Minibinder mutations against a Methanolobus acylphosphatase

The site on this Methanolobus acylphosphatase poses a mixed chemical problem. Its loops present backbone groups that need hydrogen-bond partners, with positively charged arginines and aromatic rings close by. A binder has to accommodate all of these while holding its own fold. The structures and binding changes described here are a computational model's predictions, not experimental observations.

Target sequence: MQDVNTNAEAHASATILVSGRVQGVYFRKFTVDNATELGLTGFAKNLPDGRVEVVAEGKRADIEKLLGLLGEGPSHAAVKDLDVNWSSYSGKFTDFRIHR

Starting binder, a helical minibinder of 80 residues: SAEEYFLRAVEEAAERAREIFSDPKNAGLSDEKIEMMFGNILEDFAEQLSVKMFERHVRKNADLLDRIIEELREIVRRLQ

The predicted pose of the binder on its target:
Amino acid sequence: MQDVNTNAEAHASATILVSGRVQGVYFRKFTVDNATELGLTGFAKNLPDGRVEVVAEGKRADIEKLLGLLGEGPSHAAVKDLDVNWSSYSGKFTDFRIHR
Amino acid sequence: SAEEYFLRAVEEAAERAREIFSDPKNAGLSDEKIEMMFGNILEDFAEQLSVKMFERHVRKNADLLDRIIEELREIVRRLQ
């Protein structure tokens, strides 16, 4: 059984709820491009309430880099909040994609 | 070209949005929600562009996009 741990090289999972002006501003594509470059798997999904849900799996250090990028967002986004929930790496994703 | 692709995507997104926003279930949507929803539709039609190219063409065509969004707001107002 693999342990969840907080060191930079451990594999982890994060569910991130992004609030602000984050839909209709290419935020999901921004997320997919950056997460793929970082070697992460998971998805980005528009929620009916206007937030974007991001599930990212891979090395904890790389997920933390993604969090920094998500906080910036693409140029027309205005990110107000990132609600991050860490959990155990599942290994169930094979790529990073937009979830519809 | 990327500009031609973007402008075609805008045209298709506008046609789609007019259909969607004519549905009475959308009565009472806020101006901000309408803009967000149009943006989501445009993203779907323009999905082949890189983030940088999409942002460039949104900026270049801001007046056109503003006019389309205001048209959609008026469609929704008439549902009320």

The binder's second helix lies along the target loop from Arg21 to Tyr26, and its third helix reaches target Phe30 and the loop from Pro74 to His76. Each variant is made from the best design so far and compared with it, beginning with the starting design.

1. For the E43P/V58T variant, the interface with the target is predicted to bind far worse. Binder Glu43 hydrogen-bonds to the backbone of target Val25 and Tyr26 and forms a salt bridge with Arg28, while binder Val58 only grazes target His76. The variant cannot be placed with confidence. Proline removes the carboxylate and may bend the second helix, but the paired mutations cannot be judged separately.

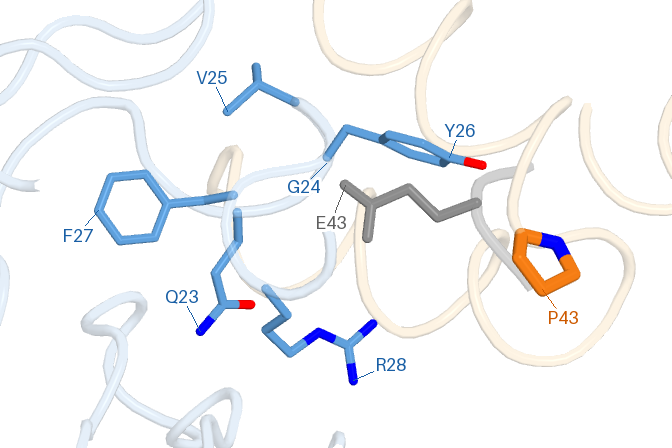
E43P overlaid on the earlier design's pose near target Gly24, Val25, Tyr26 and Arg28, with the old side chain gray, the new one orange and target residues blue. The close-ups each come from a single predicted structure, whose polar contacts are dashed; the text follows the consensus of the predictions, so the two can differ.

2. Following F54Y/V58E, the modelled complex is much less stable. Binder Phe54 rests against target Tyr26, and Val58 sits at the edge of target His76. No reliable arrangement emerges for the variant. Both mutations add polarity to nonpolar side chains, and either could be costly to shield from water.

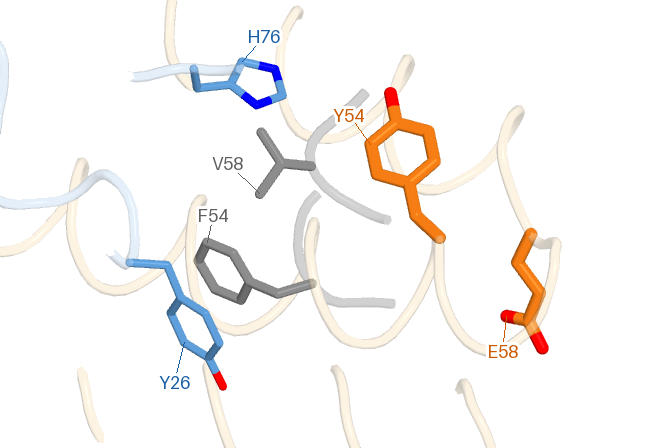
F54Y/V58E overlaid on the earlier design's pose, with target Tyr26 and His76.

3. Given E12K, the model would expect binding that is essentially unaltered. Position 12, in the binder's first helix, has no lasting contact with the target as glutamate or lysine. Elsewhere, the salt bridge from binder Glu35 to target Arg21 disappears, which hints that it contributes little. The mutation is not kept.

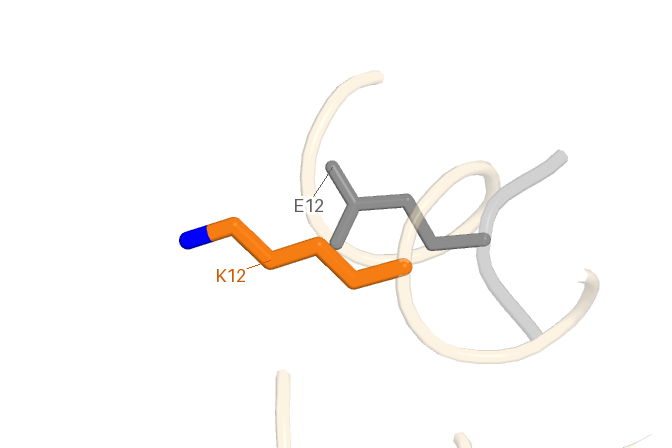
E12K, with no target residue near enough to be drawn.

4. On the matter of V58N, predicted binding suffers badly. Binder Val58 makes only glancing contact with target His76, yet with asparagine the binding mode becomes uncertain. So light a contact hardly explains the loss. Every variant that makes this position more polar has failed, so valine may support hydrophobic packing around the third helix.

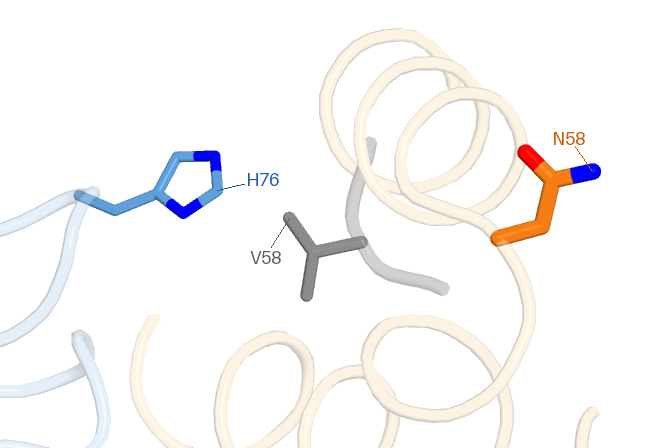
V58N overlaid on the earlier design's pose, beside target His76.

5. For the G39Y variant, the computed interface binds worse. Binder Gly39, in the second helix, just brushes target Gly24, and the tyrosine version has no dependable placement. Two facing glycines allow backbones to approach closely, and a large ring probably gets in the way.

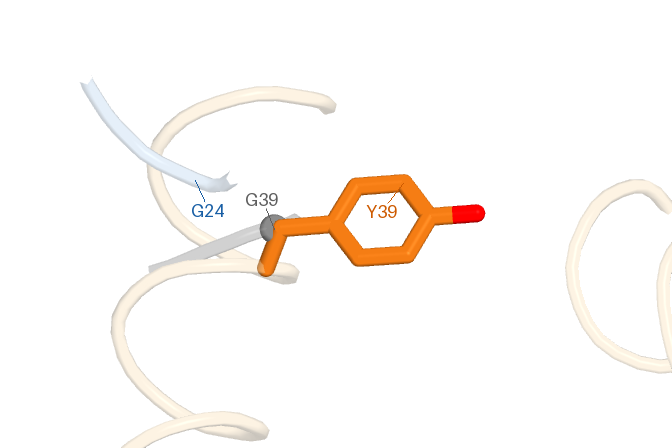
G39Y beside target Gly24.

6. Following F45Y/H57G, the complex is predicted to be far less stable. Neither binder Phe45 in the second helix nor His57 in the third has a persistent target contact, and the model cannot settle how the variant binds. The contacts offer no explanation. An effect on the binder's own fold is possible, from either mutation or both.

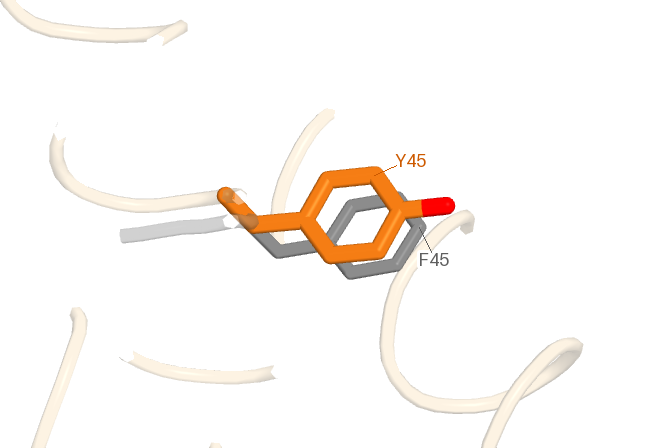
F45Y, with no target residue within drawing range.

7. Given A46N, the model would expect diminished binding. Binder position 46 hydrogen-bonds to target Tyr26 through its backbone both before and after, so the contacts do not account for the change. Asparagine is larger, more polar and less favorable in a helix than alanine, and it may fit poorly near the end of the second helix.

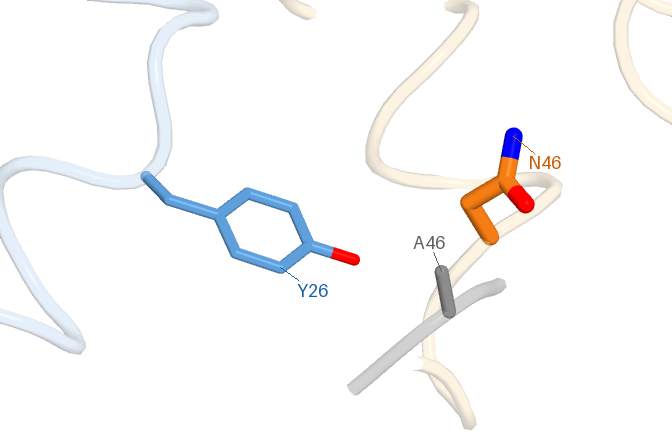
A46N beside target Tyr26.

8. On the matter of E55N, modelled binding suffers severely. Binder Glu55, in the third helix, lies against target Pro74, Ser75 and His76 and hydrogen-bonds to the side chain and backbone of Ser75. With asparagine, the position of the binder is uncertain. A shorter, neutral amide may be a poor substitute for the carboxylate in this arrangement.

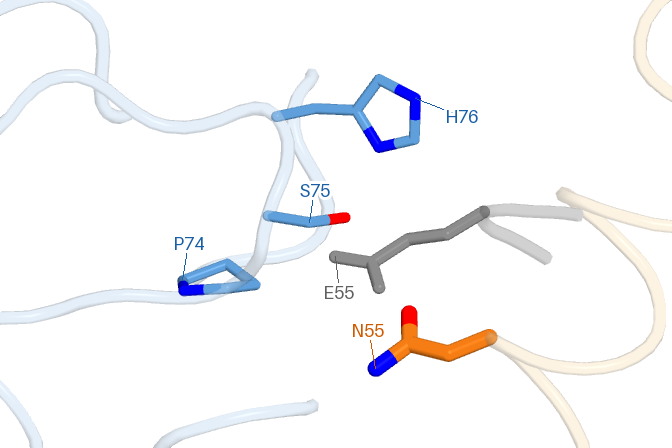
E55N with target Pro74, Ser75 and His76.

9. For the E35R variant, the interface is predicted to bind much as before. Binder Glu35 forms a salt bridge with target Arg21, whereas the new arginine finds no regular partner on the target. As with E12K, losing this bridge has no evident cost, perhaps because water competes well for these charges. The mutation is set aside.

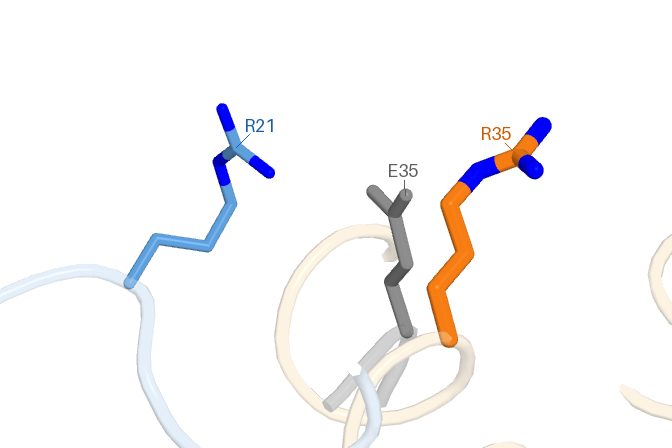
E35R near target Arg21.

10. Following R18K, the modelled complex is about equally stable. Neither arginine nor lysine at this position in the binder's first helix engages the target consistently. The swap preserves the positive charge, which fits the neutral result. The starting design remains the best design so far.

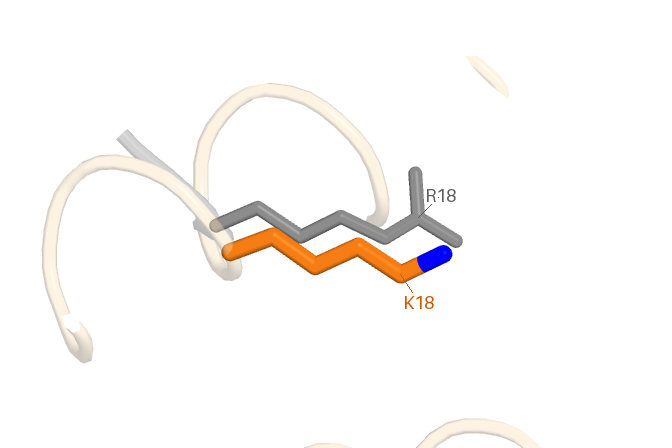
R18K, with no target residue close enough to appear.

11. Given E43I, the model would expect binding that is greatly diminished. Isoleucine cannot accept the hydrogen bonds that binder Glu43 takes from the backbone of target Val25 and Tyr26, nor pair with Arg28, and no trustworthy complex results. Because this mutation stands alone, it shows that position 43 matters in itself. The likely reason is that a hydrocarbon leaves the loop's backbone NH groups without a partner.

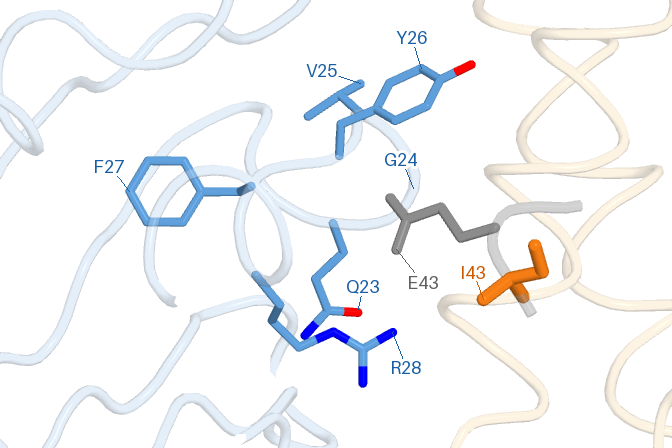
E43I at the target segment from Gln23 to Arg28.

12. On the matter of E47K/L49D, predicted binding suffers heavily. Binder Glu47 forms a salt bridge with target Arg100, and Leu49, in the loop after the second helix, hydrogen-bonds through its backbone to target Tyr26. The variant's placement is unresolved. Lysine could repel the arginine and aspartate could unsettle the binder's loop, but their shares of the loss are unknown.

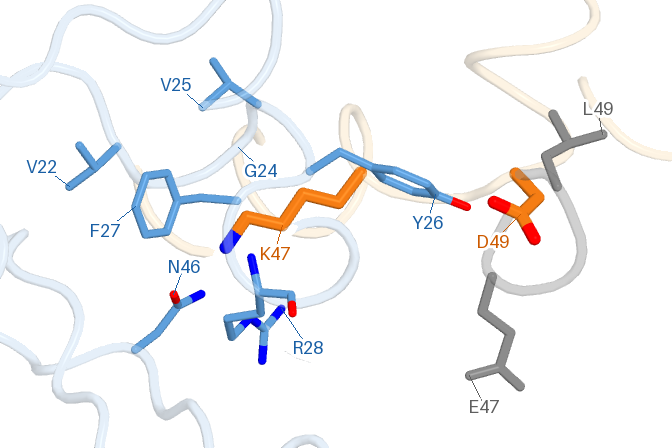
E47K/L49D overlaid on the earlier design's pose, with target residues including Val25, Tyr26 and Arg28.

13. For the E47F variant, the modelled interface binds far worse. Phenylalanine cannot make the salt bridge from binder Glu47 to target Arg100, and the model finds no convincing fit. Together with the lysine-containing variant, this suggests that an acid suits this positively charged neighborhood, although the ring's bulk may also count.

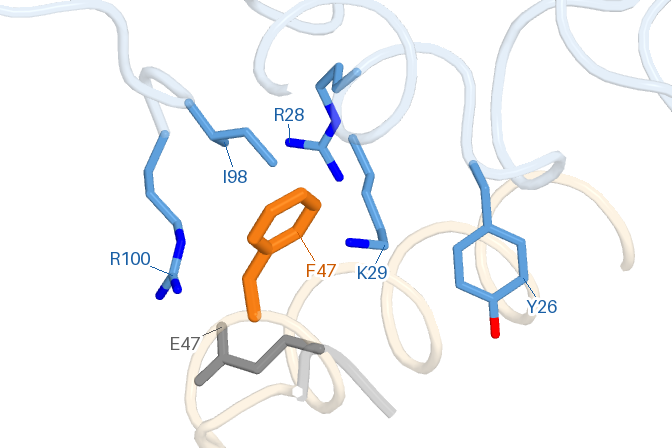
E47F among target Tyr26, Arg28, Lys29 and Arg100.

14. Following L49I/S50F, the predicted complex is much less stable. In the binder's connecting loop, the Leu49 backbone bonds to target Tyr26 and Ser50 lightly contacts the same residue. The variant has no well-defined binding mode. Branching near the backbone at 49 or a ring at 50 could distort this turn, and neither mutation is tested alone.

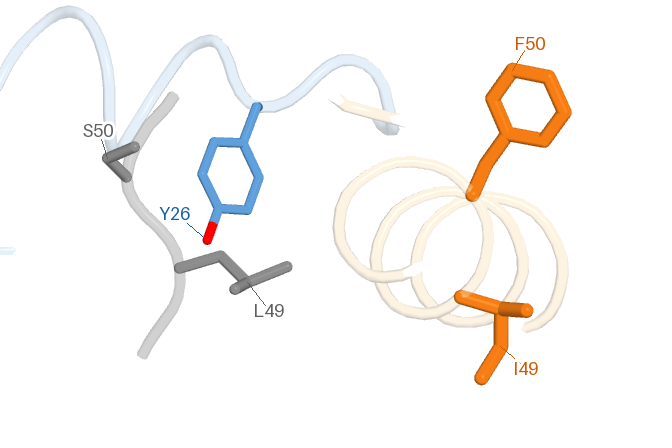
L49I/S50F overlaid on the earlier design's pose, beside target Tyr26.

15. Given Q48P/A62K, the model would expect improved binding. Binder Gln48, in the connecting loop, skims target Tyr26, while proline there has no sustained target contact. Position 62 in the third helix has none before or after. However, the backbone of binder Glu47 gains a hydrogen bond to target Tyr26. Proline may hold the turn in a favorable shape, though a contribution from lysine cannot be excluded. Both mutations are carried forward in the new best design so far.

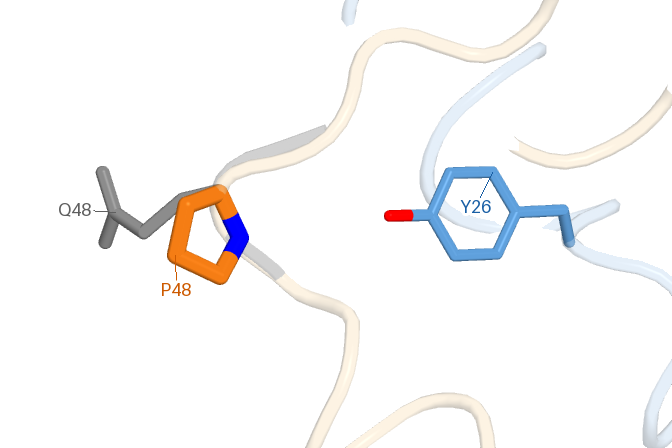
Q48P near target Tyr26.

16. On the matter of E55G, predicted binding is largely unaffected. In the best design so far, binder Glu55 has its earlier contacts with target Pro74, Ser75 and His76, plus a hydrogen bond from its own backbone to His76. Glycine retains only that backbone bond, while binder Lys33 gains a hydrogen bond to the backbone of target Pro48, which may compensate. The carboxylate thus appears dispensable here. The contrast with E55N could reflect the different parent design or a penalty specific to asparagine. Glycine is not adopted.

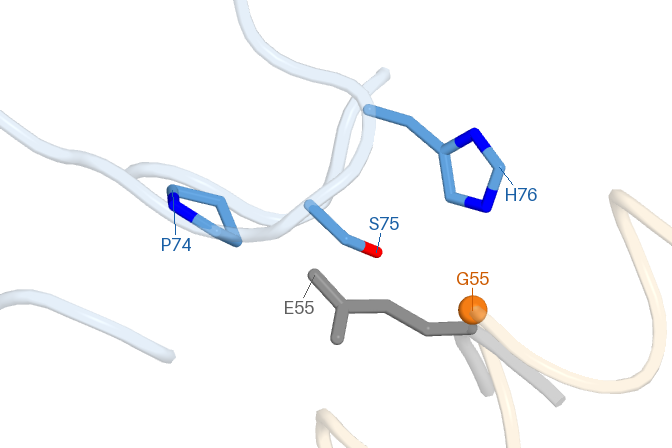
E55G with target Pro74, Ser75 and His76.

17. For the E55D variant, the interface is predicted to bind better. Binder Asp55 preserves the hydrogen bonds to target Ser75 and the backbone bond to His76. It still leans on His76 but no longer on Pro74 or Ser75. The shorter acid may make the same bonds with less flexibility to lose. Asparagine is similar in size, so its failure points to charge being helpful, though it was tested in an earlier design. E55D joins the best design so far.

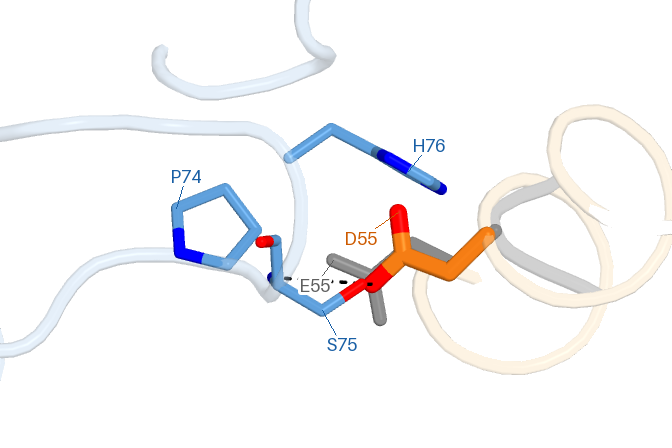
E55D with target Pro74, Ser75 and His76.

18. Following H57G, the modelled complex is more stable. Neither histidine nor glycine at binder position 57 contacts the target consistently, so the gain has no direct explanation. The third helix may settle a little differently. This result casts suspicion on F45Y in the earlier F45Y/H57G variant, although the parent design has changed since then. H57G is carried forward.

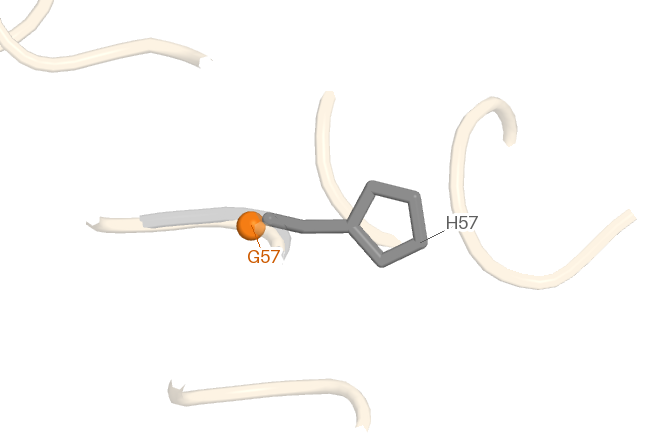
H57G, with no target residue near enough to be shown.

19. Given E43W, the model would expect sharply diminished binding. Binder Glu43 now hydrogen-bonds to the backbone of target Gly24 as well as Val25 and Tyr26, and still pairs with Arg28. The tryptophan variant cannot be positioned reliably. Like proline and isoleucine, it lacks the carboxylate that this loop appears to need, and its size may add crowding. The mutation is discarded.

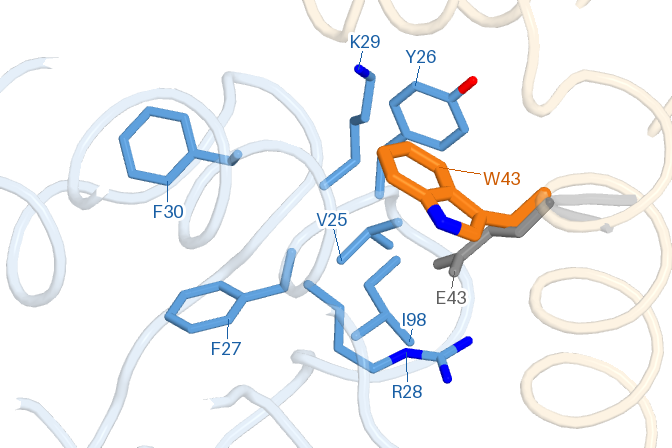
E43W overlaid on the earlier design's pose, with the target segment from Val25 to Phe30 and Ile98.

The best design overall is the one from variant 18, carrying Q48P/E55D/H57G/A62K. It is predicted to bind far better than the starting design, and its interface is modelled with confidence.

Final sequence: SAEEYFLRAVEEAAERAREIFSDPKNAGLSDEKIEMMFGNILEDFAEPLSVKMFDRGVRKNKDLLDRIIEELREIVRRLQ

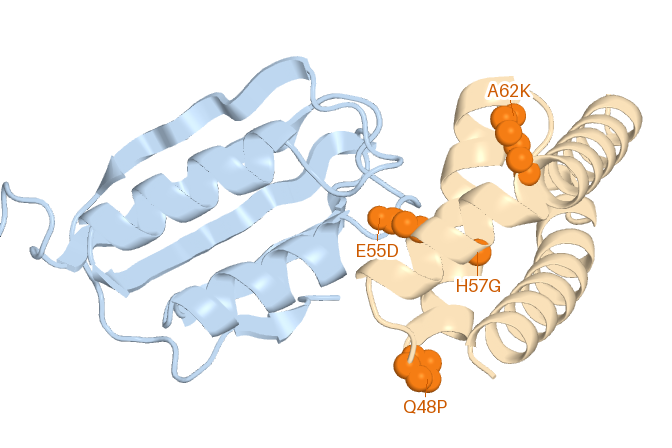
The whole final complex, with the target pale blue, the binder pale orange and the side chains that differ from the start as orange spheres.

For this target, the predictions favor a binder with glutamate at position 43, bonding to the backbone of target Gly24, Val25 and Tyr26 and pairing with Arg28. Hydrophobic replacements there fare very badly. Nearby, binder Asn40 bonds to target Gln23, Gly24 and Asn46, Met36 rests on target Gln23, and Asp44 pairs with target Arg100, although none of these binder residues is varied. Glutamate is also preferred at binder position 47, even though its salt bridge is absent from the final model. The bridge from binder Glu35 to target Arg21 seems optional.

Target Tyr26 is the other focus. It hydrogen-bonds to the backbones of binder Ala46, Glu47 and Leu49 and lies against binder Val51 and Phe54, with Val51 also meeting target Lys29 and Phe30. The predictions favor preserving this turn and its nonpolar neighbors, with Pro48 supported only in combination with Lys62. Facing target Ser75 and His76, they favor aspartate at binder position 55 and valine at 58, with glycine at 57 helping for unclear reasons. They weigh against a large ring at binder positions 39 or 47, asparagine at 46, 55 or 58, and the paired changes tried at Leu49.